Point mutations in a minibinder against an ArnR1-like protein

The starting design was a 75-residue minibinder with a single strand and four helices, modelled with its strand paired to a strand of the target and its helices resting on the surface nearby. Its target was an archaeal ArnR1-like winged helix-turn-helix domain-containing protein. Every structure and every effect on binding described here came from computation rather than experiment.

Target sequence: MSDFDYIDLEILYQAKKSKNGISPEIISKPDVFTPDIWELAEKFTTLQEKKLLSKNQEGLFKITKAGINTFWHTESPLWQNLLKLLRIKPLSDAECAMYLEEPIPAVQQALEMIREKGYVMMTPLRKDTKLLKMYEILPEGVEHVKTAGRYNLLTTKPGDKLVIELENGEGILYEIIDDLVNPLRMIMTLSKEQVNEYK

Starting binder sequence: MKKKVIVIKAKELDEQIELLERNPDFFERKPYNDDTEEEVIEKVLMIALSAKHNISPKPVKRFVLDYMEIKKARQ

Predicted structure:
């Protein structure tokens, strides 16, 4: 079974929500998830080749039954679909409910059940003034789903940069590099003004 | 194609560490019960940053390790 990454999840989710179909142009939004248009088009083509999407007469992509069965299998219990979803990346209970289009209380109950079974772990995360419950799949949960992929193929790539902004406003610039052992290179320290130029 | 730049505030990392320190039971549960407190903090920061900022896990792990060394050096 092929591994899905976050781009695949977002494409299939948007296709599932759409009544008329989607295209790379329709879902390419700069403030949500910004792979370039060619990367999106390649993903659409790949998903179509896997028969998870199909193109209609108007040239738009619609999700197939096989595509729905990736994360929204109607005969699977909610907790099984949650495990498939969490293979992609760690998500909060609210994010899980959003992607699966299920009521938050039902998702919370299922997440607690699979946490008790040892299939996932919950990590508290502070975001702004809220405490979020973030869930991550564990090896036992991966074995239960019987898939062998990586779930963290996010959109960062070699050449992308990270900046840590220190309390005094100064920072450190890092670059992501194509190195399996040390994928992050410290480049330079930054003045407060230089940090602000990156914002 | 422009290179993506992600700016992360040290205050965000410090707040997550404080949250963990206020919840010591967390360190005694699987999968963390065999790790040192420092190793657990590293893993949790890696998860939090990867999820929040859409950063691949390996670069974010190196980033977190470097930050923890910077924090020690400032003490």
């Amino acid at each position: 079974m092929s591994d899905f990454d976050y781009i695949d999840l977002e494409i299939l989710y948007q296709a599932k929500k759409s009544k008329n179909g989607i295209s790379p142009e329709i879902i390419s939004k700069p403030d949500v998830f910004t792979p370039d248009i060619w990367e999106l088009a390649e993903k659409f083509t790949t998903l179509q080749e896997k028969k998870l999407l199909s193109k209609n007469q108007e040239g738009l992509f619609k999700i197939t039954k096989a595509g729905i069965n990736t994360f929204w299998h109607t005969e699977s219990p909610l907790w099984q679909n949650l495990l498939k979803l969490l293979r992609i990346k760690p998500l909060s209970d609210a994010e899980c409910a959003m992607y699966l289009e299920e009521p938050i209380p039902a998702v919370q109950q299922a997440l607690e059940m699979i946490r008790e079974k040892g299939y996932v772990m919950m990590t508290p995360l502070r975001k702004d003034t809220k405490l979020l419950k973030m869930y991550e799949i564990l090896p036992e949960g991966v074995e239960h789903v019987k898939t062998a992929g990586r779930y963290n193929l996010l959109t960062t790539k070699p050449g992308d940069k990270l900046v840590i902004e220190l309390e005094n406003g100064e920072g450190i610039l890092y670059e992501i590099i194509d190195d399996l052992v040390n994928p992050l290179r410290m480049i330079m320290t930054l003045s407060k003004e230089q940090v602000n130029e990156y914002k | 194609m422009k290179k993506k730049v992600i700016v992360i505030k040290a205050k965000e990392l410090d707040e997550q560490i404080e949250l963990l320190e206020r919840n010591p039971d967390f360190f005694e549960r699987k999968p963390y019960n065999d790790d040192t407190e420092e190793e657990v903090i590293e893993k949790v920061l890696m998860i939090a940053l990867s999820a929040k900022h859409n950063i691949s896990p390996k670069p974010v792990k190196r980033f977190v390790l470097d930050y923890m060394e910077i924090k020690k050096a400032r003490q």

Binder residues K4, I6, I8 and A10 made backbone hydrogen bonds along target K161, V163 and E165. From the binder's fourth helix, F63 lay against target L162, V163, I164, Y174 and L184, while the other helices touched the region around target T123 to R126. Each mutant was made from the best design so far and compared with it.

The predicted affinity of the first mutant, I8F, was compromised. In the binder's strand, I8 had hydrogen-bonded through its backbone to target V163 and E165 while resting against I164. The phenylalanine variant could not be placed reliably on the target, perhaps because the ring was too bulky for this site.

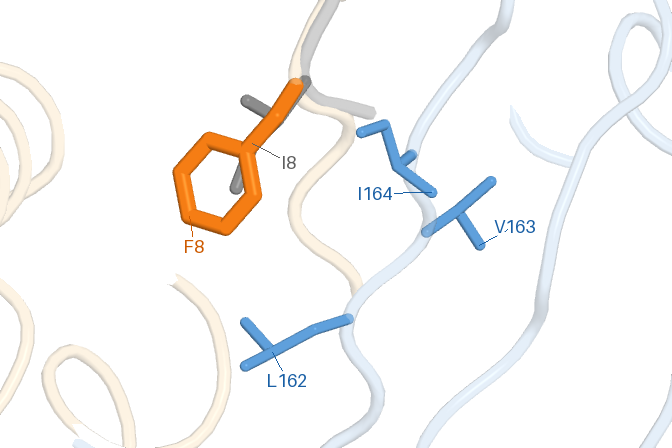
I8F is shown with target L162, V163 and I164, with the old side chain in gray, the new one in orange and target residues in blue. Each close-up shows one of several predicted models, with close polar atoms joined by dashes; some don't hold up in repeat predictions, and the text doesn't count them.

The I8G variant was expected to bind more weakly than the starting design, and its position on the target was also uncertain. Glycine removes the side chain and loosens the backbone. Since both a larger and a smaller residue fared worse, isoleucine probably offered a suitable size together with a preference for strand geometry.

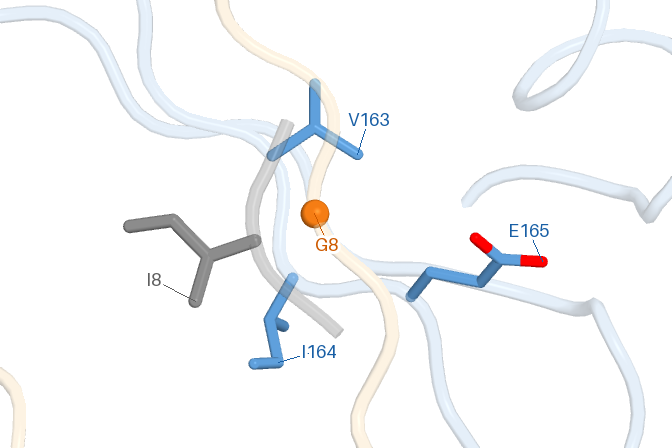
I8G is laid onto the earlier design's pose, with target V163, I164 and E165.

The sequence containing R62S was predicted to bind with about the same tightness. In the fourth helix, serine touched target L184 as arginine had, and binder S56 gained a hydrogen bond to the backbone of target T156. The long, charged side chain seemed dispensable, but the mutation was not kept.

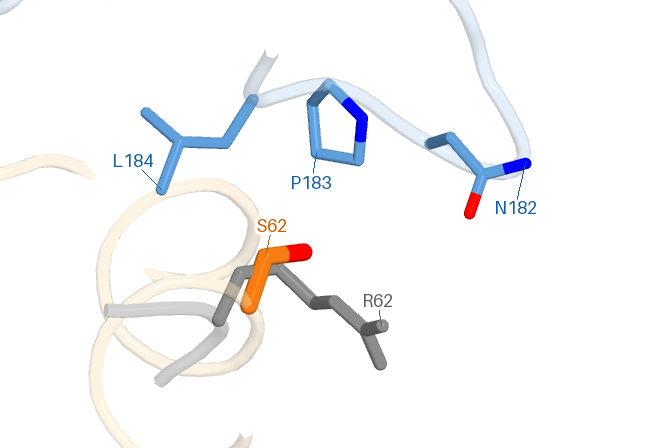
R62S is shown with target N182, P183 and L184.

With L13M, the binder's modelled hold was neither tighter nor looser. Leucine in the first helix had only grazed target I164, whereas methionine settled against it. The binder shifted, bringing its K9 against target E165 but breaking the hydrogen bond from its K4 to target T155, so gains and losses may have cancelled.

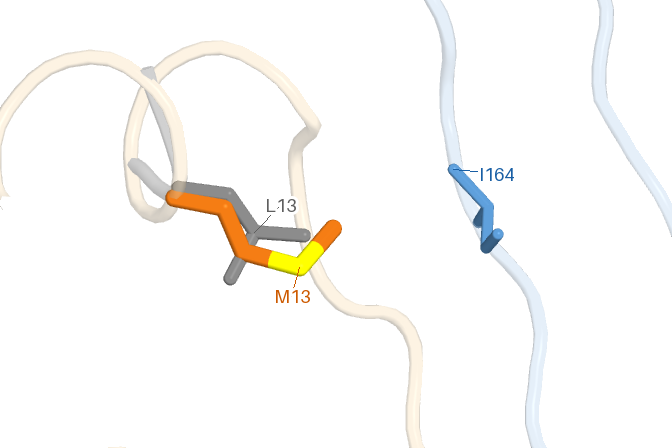
L13M is shown with target I164, the old binder laid onto the new pose.

Binding was computed to be essentially unaltered by L19V. This first-helix leucine had lain against target L125, R126 and L131, and the shorter valine found no lasting partner. As the binder shifted, its K4 lost the bond to target T155, but its Q16 bonded to target Q109 and its F26 met target P103 and P105, which may have compensated.

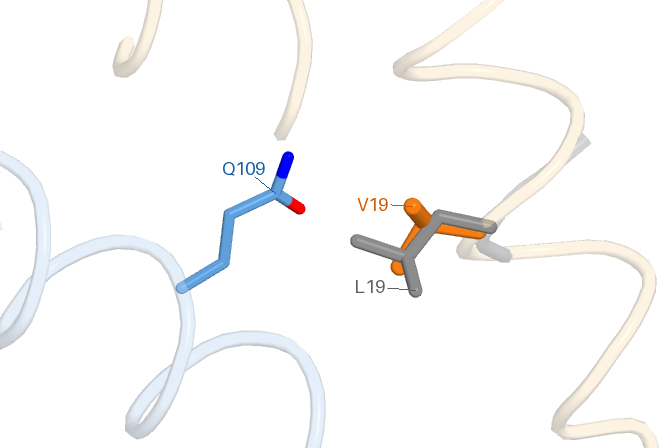
L19V is shown with target Q109, the old binder laid onto the new pose.

Adding A48D was predicted to make binding tighter. Alanine in the third helix had brushed target L125, and aspartate made no persistent contact, so local contacts did not explain the gain. The binder shifted, and its S56 bonded to the backbone of target T156, although that bond had also appeared with R62S without benefit. A48D was carried forward.

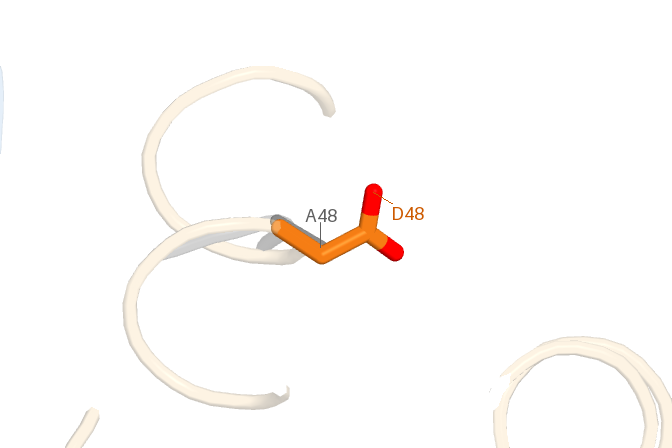
A48D is shown with the old binder laid onto the new pose and no target residue close enough to draw.

Predicted affinity was compromised by Y32S. This loop tyrosine had initially bonded to target T123, but in the A48D background neither it nor serine engaged the target steadily. The effect was probably indirect: the binder moved and its I8 lost contact with target I164, although its S50, A51 and R62 reached target Y151, T147 and N182, respectively.

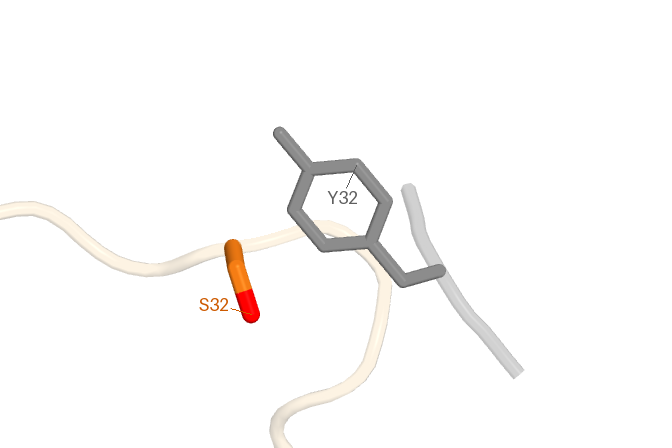
Y32S is shown with the old binder laid onto the new pose and no target residue near enough to include.

The A51D variant was expected to bind more strongly than the best design so far. Alanine in the third helix had lacked a stable partner, whereas aspartate, in a shifted pose, lay against target W79 and hydrogen-bonded to target H144. A carboxylate can accept hydrogen bonds that a methyl group cannot, which plausibly helped anchor the helix. A51D was retained alongside A48D.

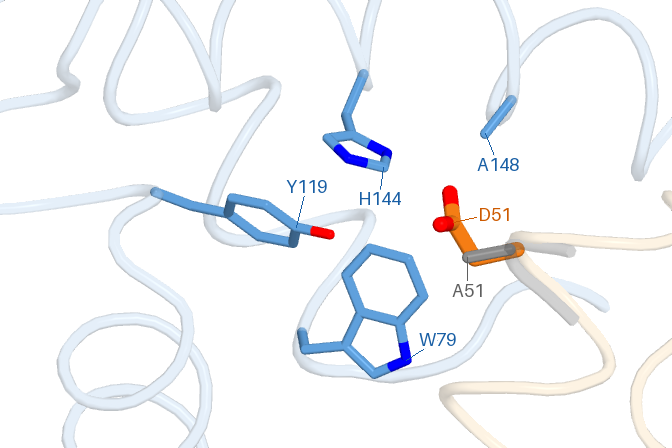
A51D is shown with target W79, Y119, H144 and A148, the old binder laid onto the new pose.

The sequence containing R62L bound more loosely in the model. Arginine's contact with target L184 gave way to a glancing one between leucine and target I164, and the binder adopted a different pose. Because serine had been tolerated earlier, loss of charge alone was an unlikely cause; leucine may instead have favored another arrangement of the fourth helix.

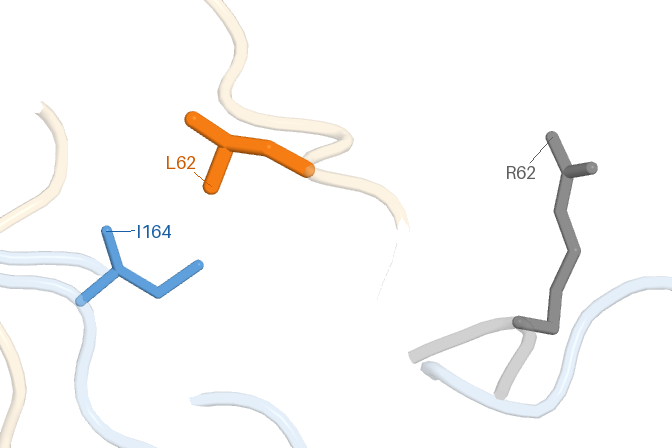
R62L is shown with target I164, the old binder laid onto the new pose.

F26Y left the predicted hold on the target about the same. Phenylalanine in the second helix had no consistent contact in this background, while tyrosine rested on target P105. Binder D51 also gained a hydrogen bond to target W79 and a contact with M113, yet these additions brought no clear advantage, and F26 was kept.

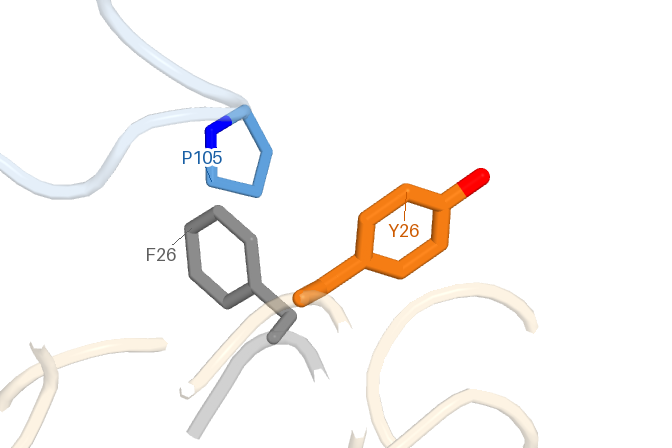
F26Y is shown with target P105, the old binder laid onto the new pose.

Weaker binding was computed for K4I. Isoleucine preserved the strand's backbone bonds to target D160 and K161 and leaned on D160, but could not replace lysine's hydrogen bond to the backbone of target T155. The binder shifted, and its I55 left target T156. The missing bond may have contributed, although L13M and L19V had lost it without a net penalty.

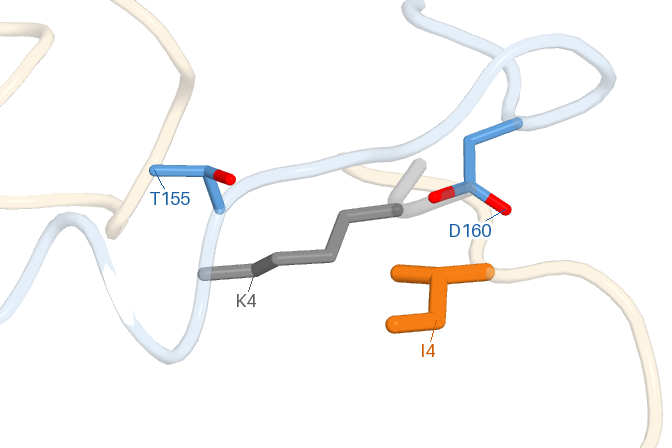
K4I is shown with target T155 and D160.

Adding R29H was expected to make little difference to binding. The loop arginine had no regular partner, whereas histidine lay against target I104, and binder K3 no longer sat near the like charge of target K161. Both changes looked favorable, but apparently neither mattered much, and the mutation was dropped.

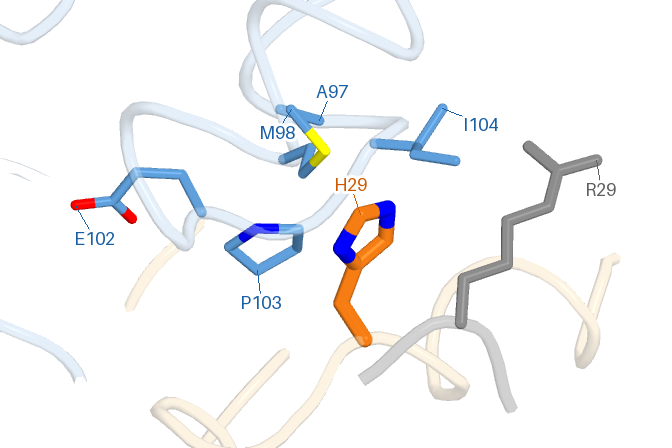
R29H is shown with target A97, M98, E102, P103 and I104, the old binder laid onto the new pose.

Predicted affinity was essentially unaltered by I55L. Isoleucine in this binder loop had sat against target T156 and L162, while leucine only skimmed them, along with P77 and T155. Binder F63 gained contact with target V163 as binder I8 lost it with target I164. Close packing at position 55 did not appear critical.

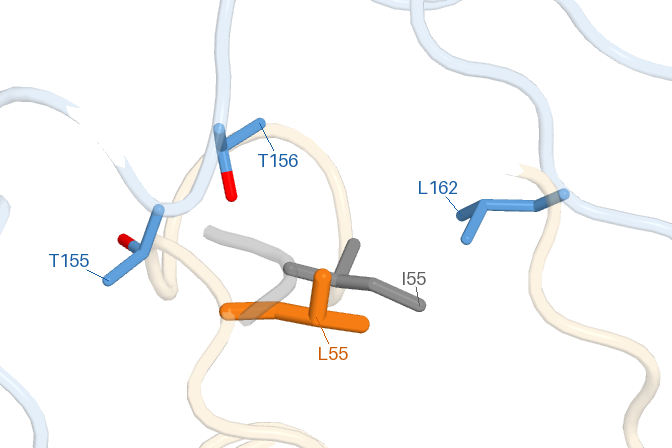
I55L is shown with target T155, T156 and L162.

With D51P, the modelled hold became far looser. Proline gave up aspartate's contact with target W79 and its hydrogen bond to target H144, formed nothing stable in return, and left the binder in a different pose. Lacking a backbone amide hydrogen, it probably also disturbed the third helix.

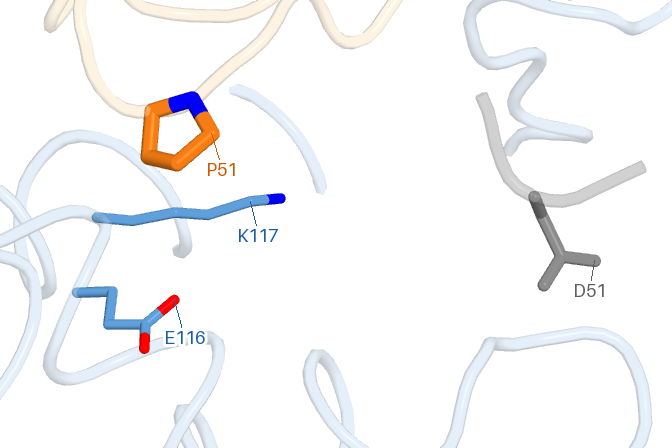
D51P is shown with target E116 and K117, the old binder laid onto the new pose.

Computed binding was about the same for R74K. Near the end of the fourth helix, arginine had only just reached target L166, and lysine made no sustained contact. The result was consistent with a charge-preserving exchange at the edge of the interface.

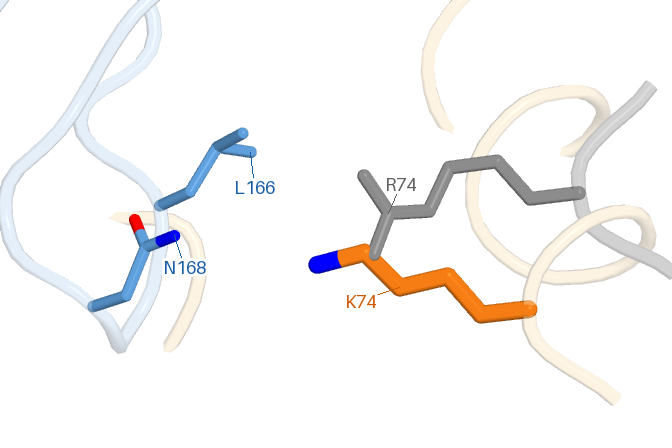
R74K is shown with target L166 and N168.

Adding I47N was predicted to make binding far tighter. Isoleucine in the third helix had made only marginal contact with target M113 and K117. Asparagine fitted against target L78 and A106 and hydrogen-bonded to E102, suggesting that a small amide suited this partly polar site. Binder V7, L20 and V40 also gained contacts with target K199, P105 and P103, respectively, while binder S56 lost a bond to target T156. I47N joined A48D and A51D.

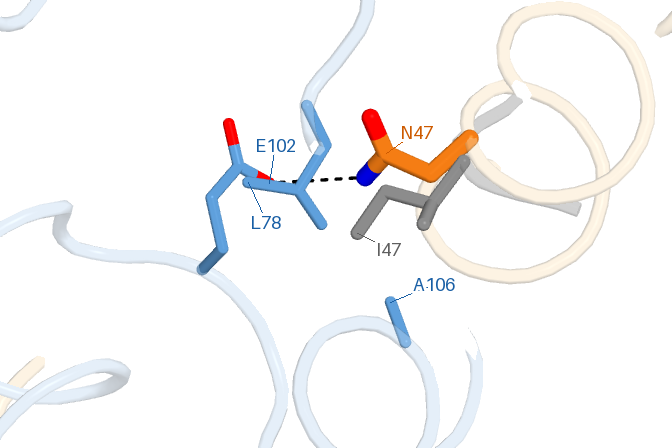
I47N is shown with target L78, E102 and A106, the old binder laid onto the new pose.

Predicted affinity was severely compromised by P57T. Proline at the start of the fourth helix had nestled against target E75 and S76, and threonine held neither. Binder D51 also lost its packing against target L78, although binder S56 met target L154. The rigid ring probably both supplied a contact surface and fixed the beginning of the helix.

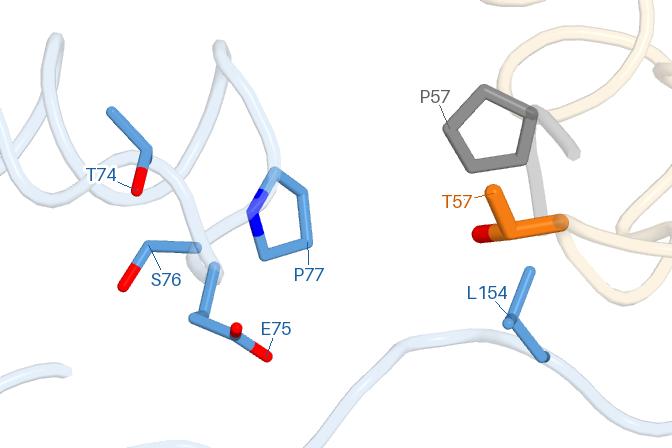
P57T is shown with target T74, E75, S76, P77 and L154.

The R29I variant was expected to bind more weakly than the best design so far. Isoleucine reached target I104, where arginine had made no steady contact. Histidine had made the same contact harmlessly in an earlier background, so the contacts did not explain the loss; a β-branched residue may have suited the binder's loop less well.

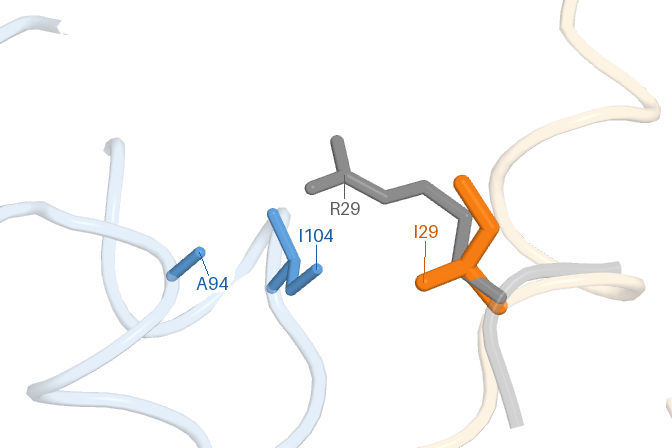
R29I is shown with target A94 and I104.

The best design overall was I47N/A48D/A51D, which had a confidently modelled interface and was predicted to bind far better than the start.

Final binder sequence: MKKKVIVIKAKELDEQIELLERNPDFFERKPYNDDTEEEVIEKVLMNDLSDKHNISPKPVKRFVLDYMEIKKARQ

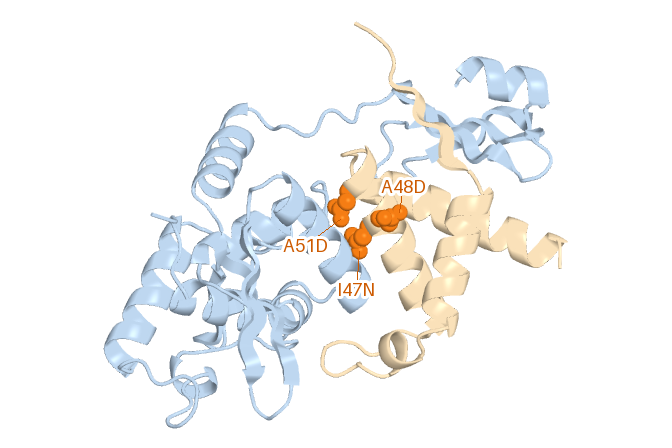
The whole final complex is shown with the target in pale blue, the binder in pale orange and the side chains of I47N/A48D/A51D as orange spheres.

Taken together, the predictions favored a binder that paired its strand with target K161 to E165 and covered the neighboring hydrophobic surface. Within the binder's strand, isoleucine was preferred to phenylalanine or glycine at position 8, and lysine to isoleucine at position 4. In the fourth helix, proline was strongly favored over threonine at position 57, against target E75 and S76. Binder P59, F63 and Y67 covered the patch including target I164, Y174, I176 and L184, and binder K58 formed a salt bridge with target E75, although these positions were not varied.

The predicted gains came from short, polar side chains on one face of the third helix. In the final model, binder N47 hydrogen-bonded to target E102, binder D48 to target Q109, and binder D51 to the backbone of target L78 and W79; the aspartates had not shown these bonds when first introduced. Binder positions 13, 19, 26, 55 and 74 tolerated conservative exchanges without benefit. The predictions argued against proline at position 51, serine in place of Y32, which ultimately lay against target A97 and M98, and the aliphatic replacements tried for R29 and R62.